Researcher: The target is a DUF2267 domain-containing protein from Nostocales, possibly just one domain of it. The binder is a nanobody.

Target sequence: MEYEQFLDAASQLPFIPDRETADAAVKAVLGILASKLDEEQAHQLTDNLPEPLNYQRLHSHQARKLPISADEYIAVICEQFKLDDIQASELIQETLRVTKEAVKDKIQELTSRLPADWSALIEAA

Starting nanobody: QVQLVESGGGSVQAGGSLRLSCAASGSRLRRYVFGWFRQAPGKEREGVAALIAVTGNTYYADSVKGRFTVSLDNAKNTVYLQMNSLKPEDTALYYCAAAYLFFSLRLESEKFHYWGQGTQVTVSA

Modelled complex:
């Protein structure tokens, strides 16, 4: 799995204007996910991702575990990228879809300790 | 984008039953929370029931719990509200609604993005 596949998925969205924005968006989406996970699960996630999506970049960007709901996740992306709820949700979904392809059968363990709303968000991707 | 068309409303005697249908059309319907709302004349719109398509989880307002059942037929992309033991207080215009990827959402109408036109239910004493 190459990082370009993450950028391609984000760039196909009509509200993502360029590759630089796609790069920032992918990192933000996955940084929040990594920070929702505990240290062990964040390593499992990032160990299966291509550079620059490494543990140090994604997990240490959020210094501590974020106590947010899946709906608050969407809201943070709305605010950061000036998107509406539908657009932010599509960005998250496309990024998670490619992430699921990268982590393959490990997705079940990654989601096993997540709250039901987060698990539903990932399952829907 | 999802389009919603309600049907099945009508007049019934107290103690009777009705089944409302909401035909959903669009892509990625598993990514939606479907809700039923109602509004009586001169009153605020209130949530009745909700269903998370991807998980099948359901939620009900206290006033209808045990009497109403929300369900989804994936083959027909149709959300149902089975209303039993109807009371005059259930008289209202009933709306089907959908929210995209808001899986922490329950019955808060302001978070639902898509709405049907409504179907009238009248329960006579």
């Amino acid at each position: 799995m190459e990082y370009e596949q993450f950028l391609d998925a984000a760039s196909q969205l009509p509200f993502i204007p360029d590759r630089e924005t796609a790069d920032a968006a992918v990192k933000a989406v996955l940084g929040i996910l990594a920070s929702k996970l505990d240290e062990e699960q964040a390593h499992q996630l990032t160990d299966n991702l291509p550079e620059p999506l490494n543990y140090q970049r994604l997990h240490s960007h959020q210094a501590r575990k974020l106590p947010i709901s899946a709906d608050e996740y969407i809201a943070v992306i709305c605010e950061q990228f000036k998107l509406d709820d539908i657009q932010a949700s599509e960005l998250i979904q496309e990024t998670l879809r490619v992430t699921k392809e990268a982590v393959k059968d490990k997705i079940q363990e990654l989601t096993s300790r997540l709250p039901a709303d987060w698990s539903a968000l990932i399952e829907a991707a | 984008q999802v389009q919603l068309v309600e049907s099945g409303g009508g007049s019934v005697q107290a103690g009777g039953s009705l089944r409302l249908s909401c035909a959903a059309s669009g892509s990625r319907l598993r990514r939606y929370v479907f809700g039923w709302f109602r509004q009586a004349p001169g009153k605020e719109r209130e949530g009745v029931a909700a269903l998370i398509a991807v998980t099948g989880n359901t939620y009900y307002a206290d006033s209808v719990k045990g009497r109403f059942t929300v369900s989804l037929d994936n083959a027909k992309n149709t959300v149902y509200l089975q209303m039993n033991s109807l009371k005059p207080e259930d008289t209202a215009l009933y709306y089907c609604a959908a929210a995209y990827l808001f899986f922490s959402l329950r019955l808060e109408s302001e978070k639902f993005h898509y709405w049907g036109q409504g179907t009238q239910v009248t329960v006579s004493a």

Where is the site?

Modeller: On a largely helical surface within target residues 70–97 and 117–125. Numbering is sequential along each chain, with no antibody scheme. All structures and binding effects here are computed estimates, untested by experiment.

Researcher: The starting design is the current lead. The first mutation is N57→E in CDR2, where the asparagine has no steady target contact. Does it give better predicted affinity?

Modeller: No, about equal. The glutamate only grazes target A116, so this position probably lies too far out to matter much. The mutation is not kept.

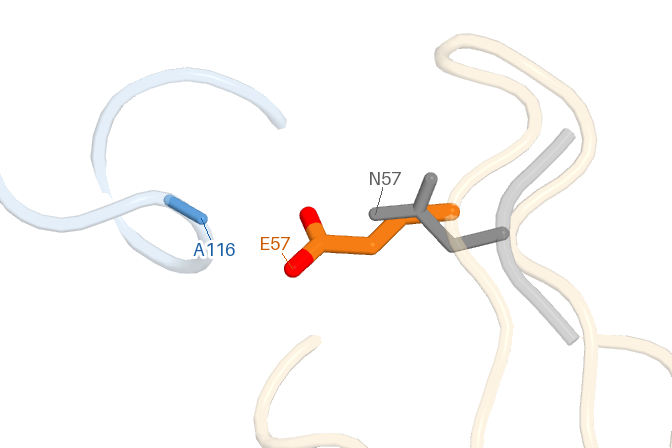
N57→E near target A116, with the old side chain gray, the new one orange and target residues blue. These views use one predicted model apiece and draw its polar contacts as dashes; only those that persist from model to model count as bonds in the text.

Researcher: V54, also in CDR2, rests against target A120, E123 and A124. With V54→F, is predicted binding stronger or weaker?

Modeller: Much weaker, and the complex has no reliable placement. Valine suits a close approach to small alanines, and a phenyl ring may be too bulky there.

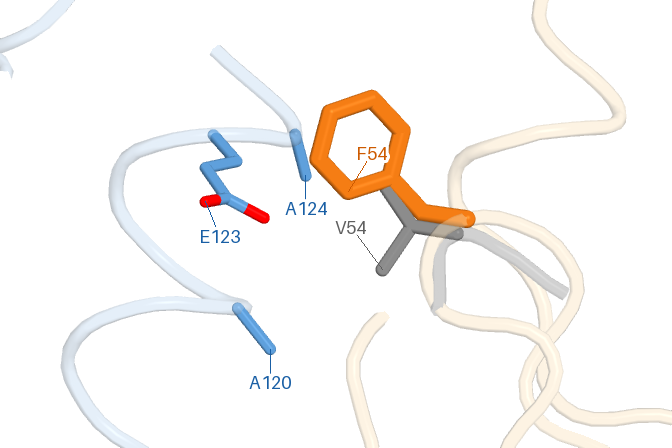
V54→F with target A120, E123 and A124.

Researcher: In CDR3, S104 hydrogen-bonds to target D117 and, through its backbone, to target D71. Does S104→K compromise recognition?

Modeller: Yes, predicted recognition suffers. Lysine forms a salt bridge with D71, but serine's hydrogen bonds go, as do binder F103's backbone bond to D71 and binder F102's packing on target I74 and D85. The long side chain seems to unseat the loop despite its complementary charge.

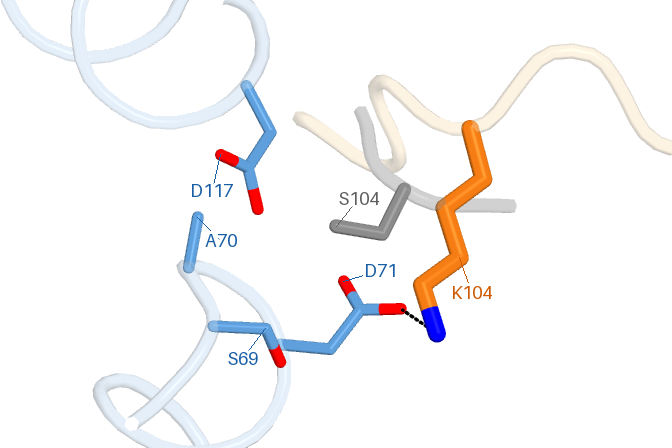
S104→K with target D71 and D117.

Researcher: R28 in CDR1 forms a salt bridge with target E90. Does R28→E improve predicted affinity?

Modeller: No, it stays about level. Glutamate finds no lasting partner, and some CDR3 contacts with target D71 and I74 change. That salt bridge appears dispensable, perhaps because exposed charges are well satisfied by water. The starting design remains the current lead.

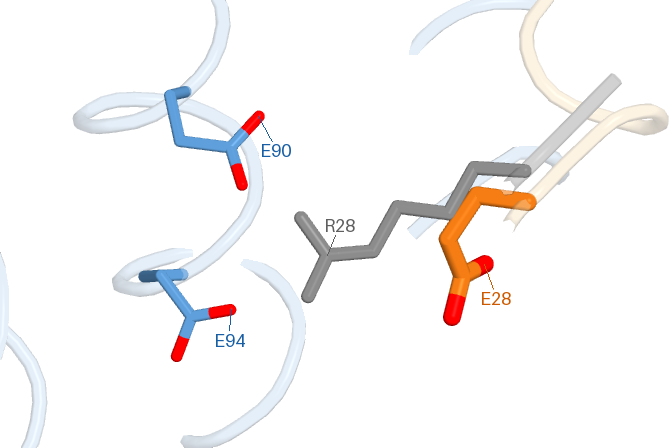
R28→E with target E90 and E94.

Researcher: H113 in CDR3 leans on target I86. Would H113→E be expected to bind more strongly or more weakly?

Modeller: More weakly. Glutamate hardly reaches I86, the binder shifts, and contacts with target I74, L121 and A124 are lost elsewhere. A carboxylate is probably a poor substitute for a ring against a hydrophobic side chain, especially beside the target's acidic D85.

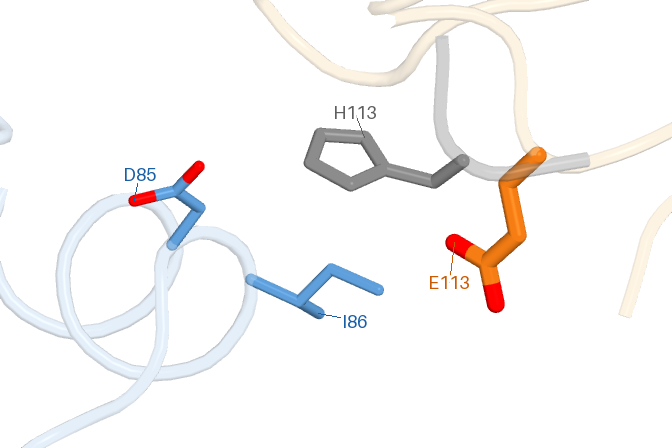
H113→E with target D85 and I86.

Researcher: L101 in CDR3 packs against target S89, Q93 and L121. Does L101→I harm recognition?

Modeller: No, predicted recognition improves greatly, making this the current lead. Isoleucine only brushes those residues and target I74. Binder Q1 gains a hydrogen bond to target E90 and binder R28 settles against target R97, despite their like charges, while binder R31 loses hydrogen bonds to target Q93 and A124. These contacts don't explain the gain. Branching nearer the backbone may favor a better loop shape.

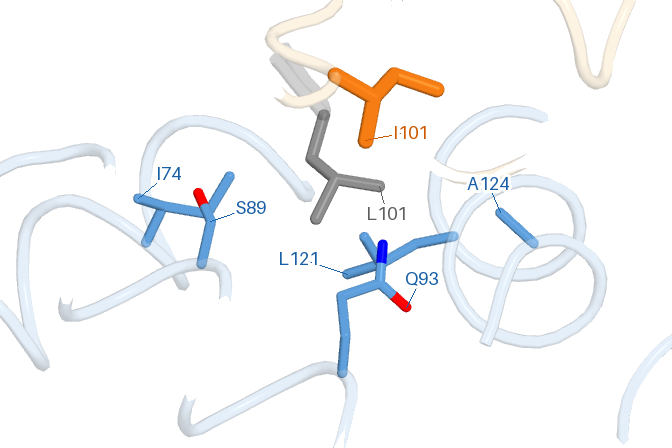
L101→I with target I74, S89, Q93 and L121.

Researcher: Next door, binder Y100 lies across target I86, S89 and E90. Does Y100→W give better predicted affinity than the current lead?

Modeller: No, far poorer, with no dependable binding arrangement. Tryptophan is aromatic too, but wider and without the hydroxyl, so the fit probably depends on tyrosine's particular shape and polarity.

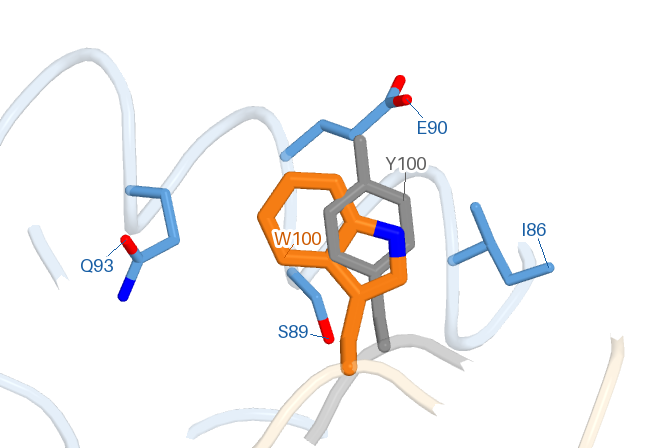
Y100→W with target I86, S89, E90 and Q93.

Researcher: F103 in CDR3 contacts target A70, D71, D117, A120 and L121, and its backbone hydrogen-bonds to D71. Is predicted binding stronger or weaker with F103→S?

Modeller: Weaker. Serine keeps the backbone bond and adds its own hydrogen bond to D71, but no longer covers A70, A120 or L121. The polar contact apparently cannot repay the lost hydrophobic burial.

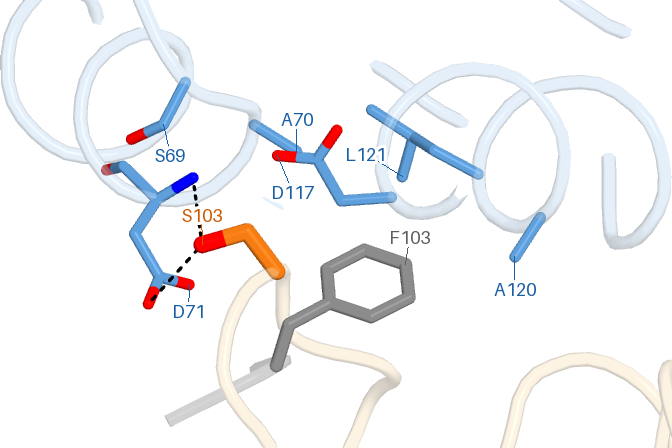
F103→S with target A70, D71, D117, A120 and L121.

Researcher: R30 in CDR1 hydrogen-bonds to the backbone of target E123. Does R30→K compromise recognition?

Modeller: No, recognition is predicted to improve. Lysine forms a salt bridge with E123 and packs against target A124, although binder Q1 loses its bond to target E90. The shorter side chain may place its charge better at this helix end. The current lead now carries I101 and K30.

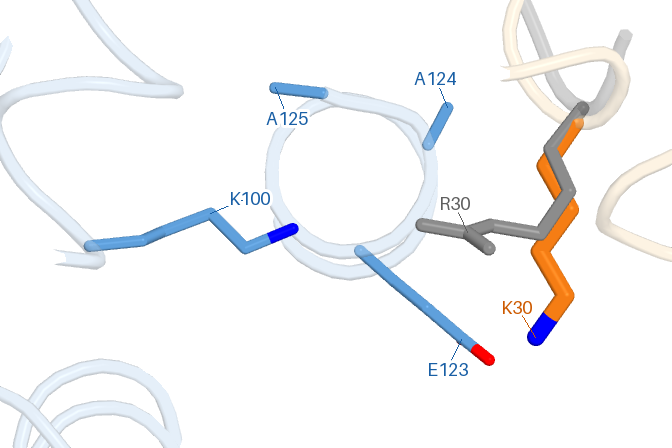
R30→K with target E123, A124 and A125.

Researcher: Binder Y100 now hydrogen-bonds to target E90, besides packing on it and on target I86 and S89. Does Y100→E raise predicted affinity?

Modeller: No, it falls sharply, and how the variant would sit is uncertain. It removes the ring and would bring negative charge near E90. Together with the tryptophan result, this suggests a need for tyrosine's specific fit.

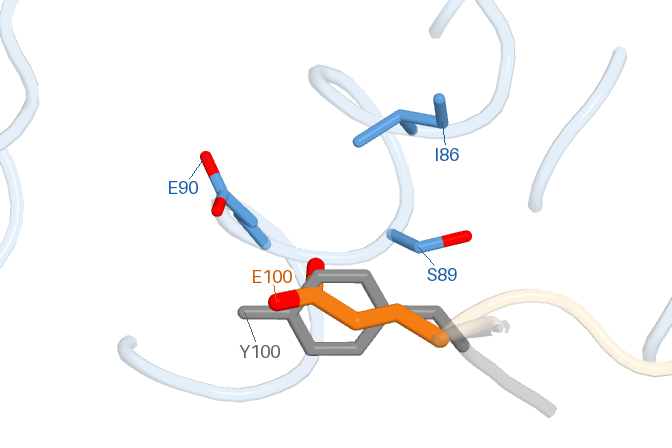
Y100→E, laid onto the earlier design's pose, with target I86, S89 and E90.

Researcher: Binder V54 still sits against target A120, E123 and A124. Is V54→L expected to bind more strongly or more weakly?

Modeller: Far more weakly, with no trustworthy pose. Leucine is only one carbon larger, yet fares like phenylalanine. Both reach farther than valine, so space here is probably tight.

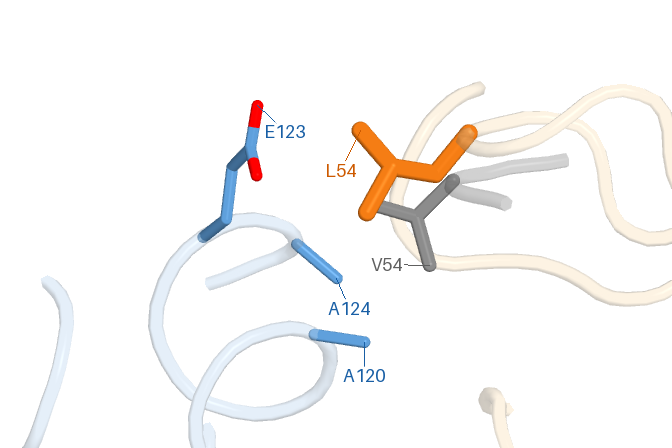
V54→L with target A120, E123 and A124.

Researcher: Binder F103 still covers target A70, D71, D117, A120 and L121. Does F103→H impair recognition?

Modeller: Yes, severely, in the prediction. Histidine packs only against D117. Backbone bonds from binder positions 103 and 104 to D71 disappear, along with binder K30's hold on target E123 and A124. A smaller, polar ring seems unable to anchor the loop.

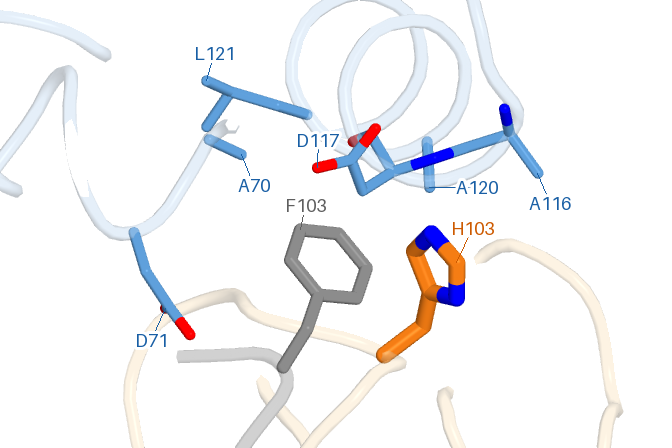
F103→H with target A70, D71, D117, A120 and L121.

Researcher: K111 in CDR3 makes a salt bridge with target D85. Does K111→H give better predicted affinity?

Modeller: No, poorer. Histidine makes no persistent contact, and binder K30 slips off target A124. Being shorter and mostly uncharged, histidine probably cannot stand in for lysine opposite an aspartate.

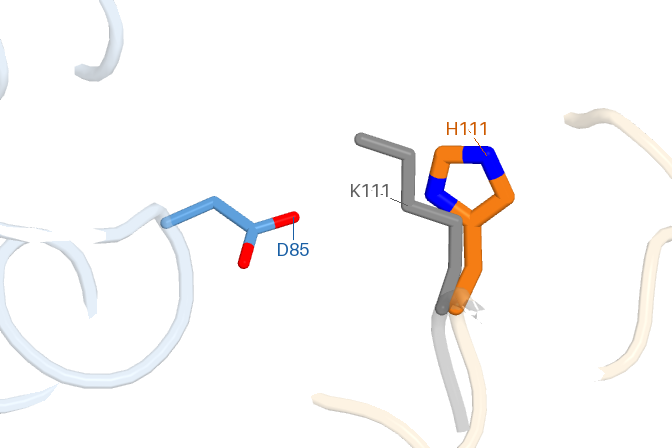
K111→H with target D85.

Researcher: F102 in CDR3 packs against target D71 and I74. With F102→W, is predicted binding stronger or weaker?

Modeller: Stronger. Tryptophan keeps both contacts and extends to target A75 and D85. Binder K111 loses its salt bridge with D85, but the broader ring's coverage apparently outweighs that. W102 joins I101 and K30 in the current lead.

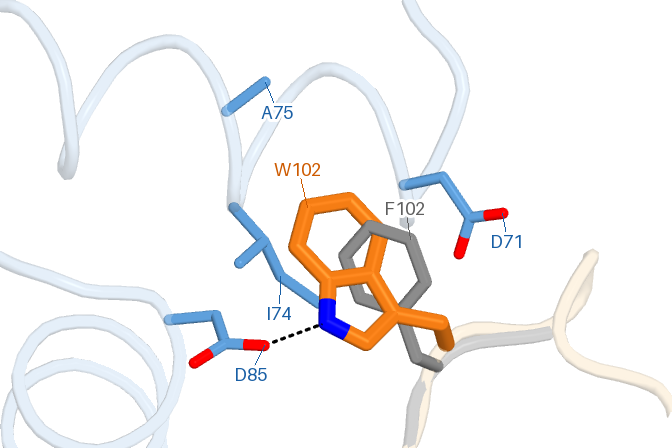
F102→W with target D71, I74, A75 and D85.

Researcher: In this lead, binder F103 packs against target A70, D117, A120 and L121, with its backbone bonded to target D71. Does F103→W compromise recognition?

Modeller: Yes, predicted recognition is much worse. The backbone bond survives, but the ring lies against target A116, D117 and A120, leaving A70 and L121. It may be too large for the space phenylalanine occupies.

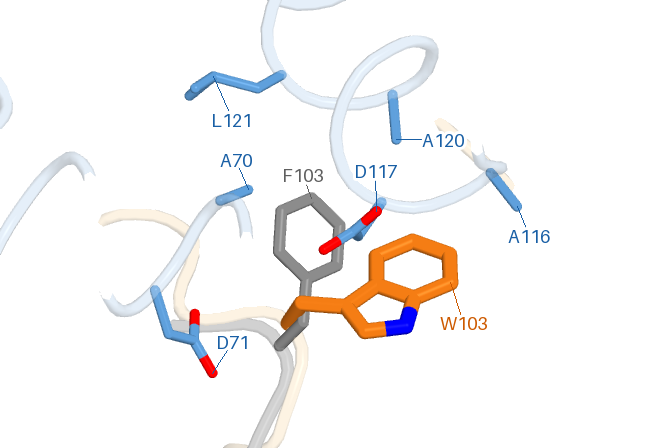
F103→W with target A70, A116, D117, A120 and L121.

Researcher: Starting from those same phenylalanine contacts, does F103→L give better predicted affinity?

Modeller: No, far poorer. Leucine retains the backbone bond to target D71 but packs only on target D117, so hydrophobicity alone seems insufficient. Every replacement tried here loses A70 and L121 on the target, which points to shape. Serine's milder penalty may reflect its extra hydrogen bond.

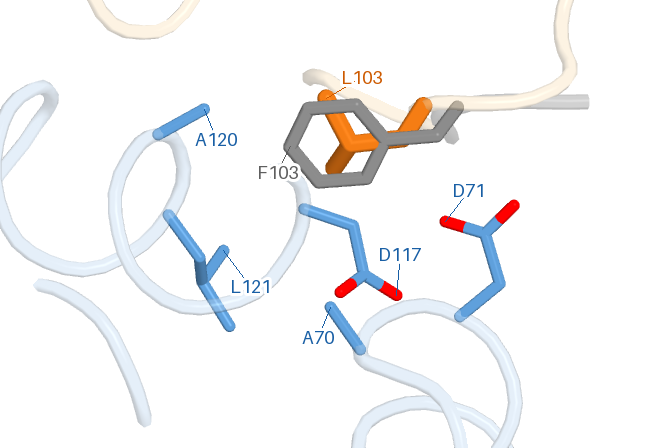
F103→L with target A70, D71, D117, A120 and L121.

Researcher: Binder K30 pairs with target E123 and touches target A124. Is K30→Y predicted to bind more strongly or more weakly?

Modeller: Much more weakly, and no convincing complex emerges. Arginine and lysine both offer a flexible, positively charged chain to this acidic end of the target, which a stiff, neutral ring presumably cannot replace.

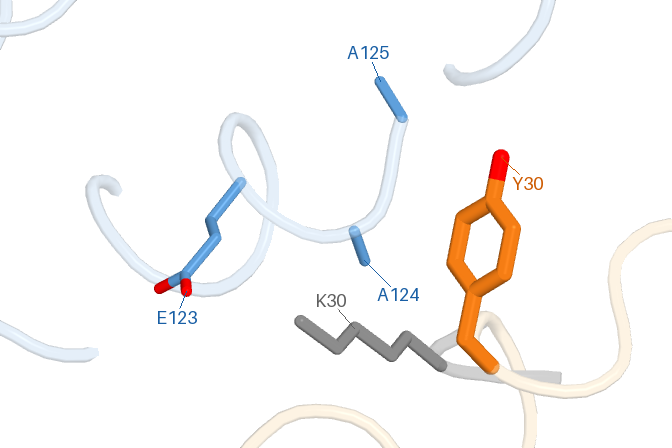
K30→Y with target E123, A124 and A125.

Researcher: R31 in CDR1 packs on target Q93 and forms a salt bridge with target E94, close to the target's like-charged R97. Does R31→Y compromise recognition?

Modeller: Yes, the predicted loss is large, and the binder's position becomes uncertain. Tyrosine would remove any repulsion from R97, but also the salt bridge. Arginine's charge and reach probably matter more.

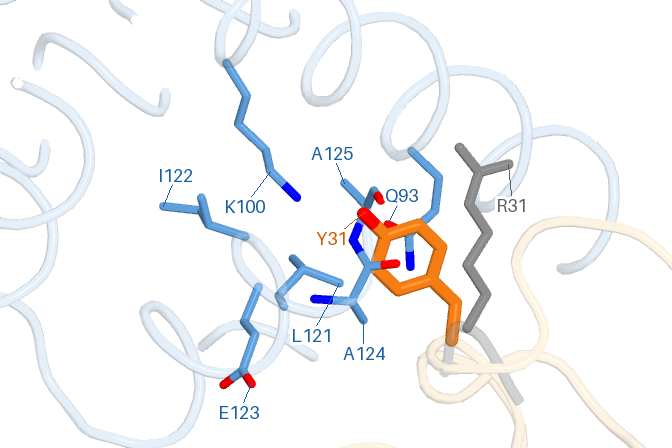
R31→Y, laid onto the earlier design's pose, with target Q93, E123 and A124.

Researcher: Which design is best overall?

Modeller: The one carrying L101→I, R30→K and F102→W. It is predicted to bind far better than the starting nanobody, with a confidently modelled interface.

Final sequence: QVQLVESGGGSVQAGGSLRLSCAASGSRLKRYVFGWFRQAPGKEREGVAALIAVTGNTYYADSVKGRFTVSLDNAKNTVYLQMNSLKPEDTALYYCAAAYIWFSLRLESEKFHYWGQGTQVTVSA

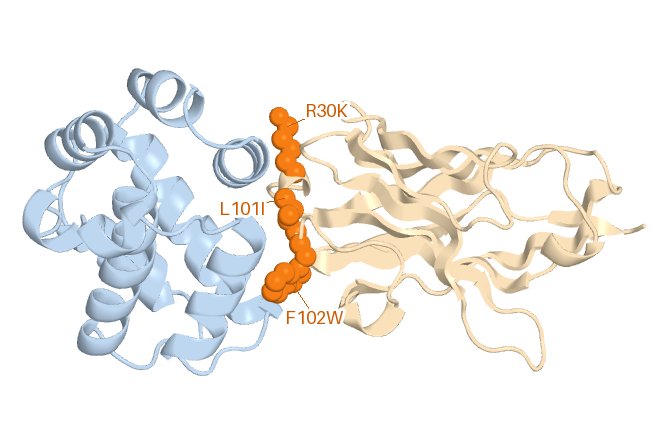
The whole final complex, with the target pale blue, the binder pale orange and side chains that differ from the start as orange spheres.

Researcher: What does this target want from a binder?

Modeller: The predictions favor a precisely shaped CDR3. That means tyrosine at binder position 100 against target I86, S89 and E90, isoleucine at 101, tryptophan at 102 over target I74 and A75, and phenylalanine at 103 reaching target A70, A120 and L121. Small, polar S104 and the backbone of F103 hydrogen-bond to target D71.

Around that core, they favor compact valine at binder position 54, histidine at 113 against target I86, and positive side chains in CDR1, with K30 facing target E123 and R31 facing target E94. Lysine beats histidine at binder position 111, though its salt bridge is absent from the final design. Binder positions 28 and 57 tolerated glutamate without benefit.

They disfavor extra bulk at binder positions 54, 100, 103 and 104, smaller substitutes at 103, glutamate at 100 or 113, and tyrosine at 30 or 31. On this acidic surface, an added salt bridge is not expected to help if it unseats the CDR3 loop.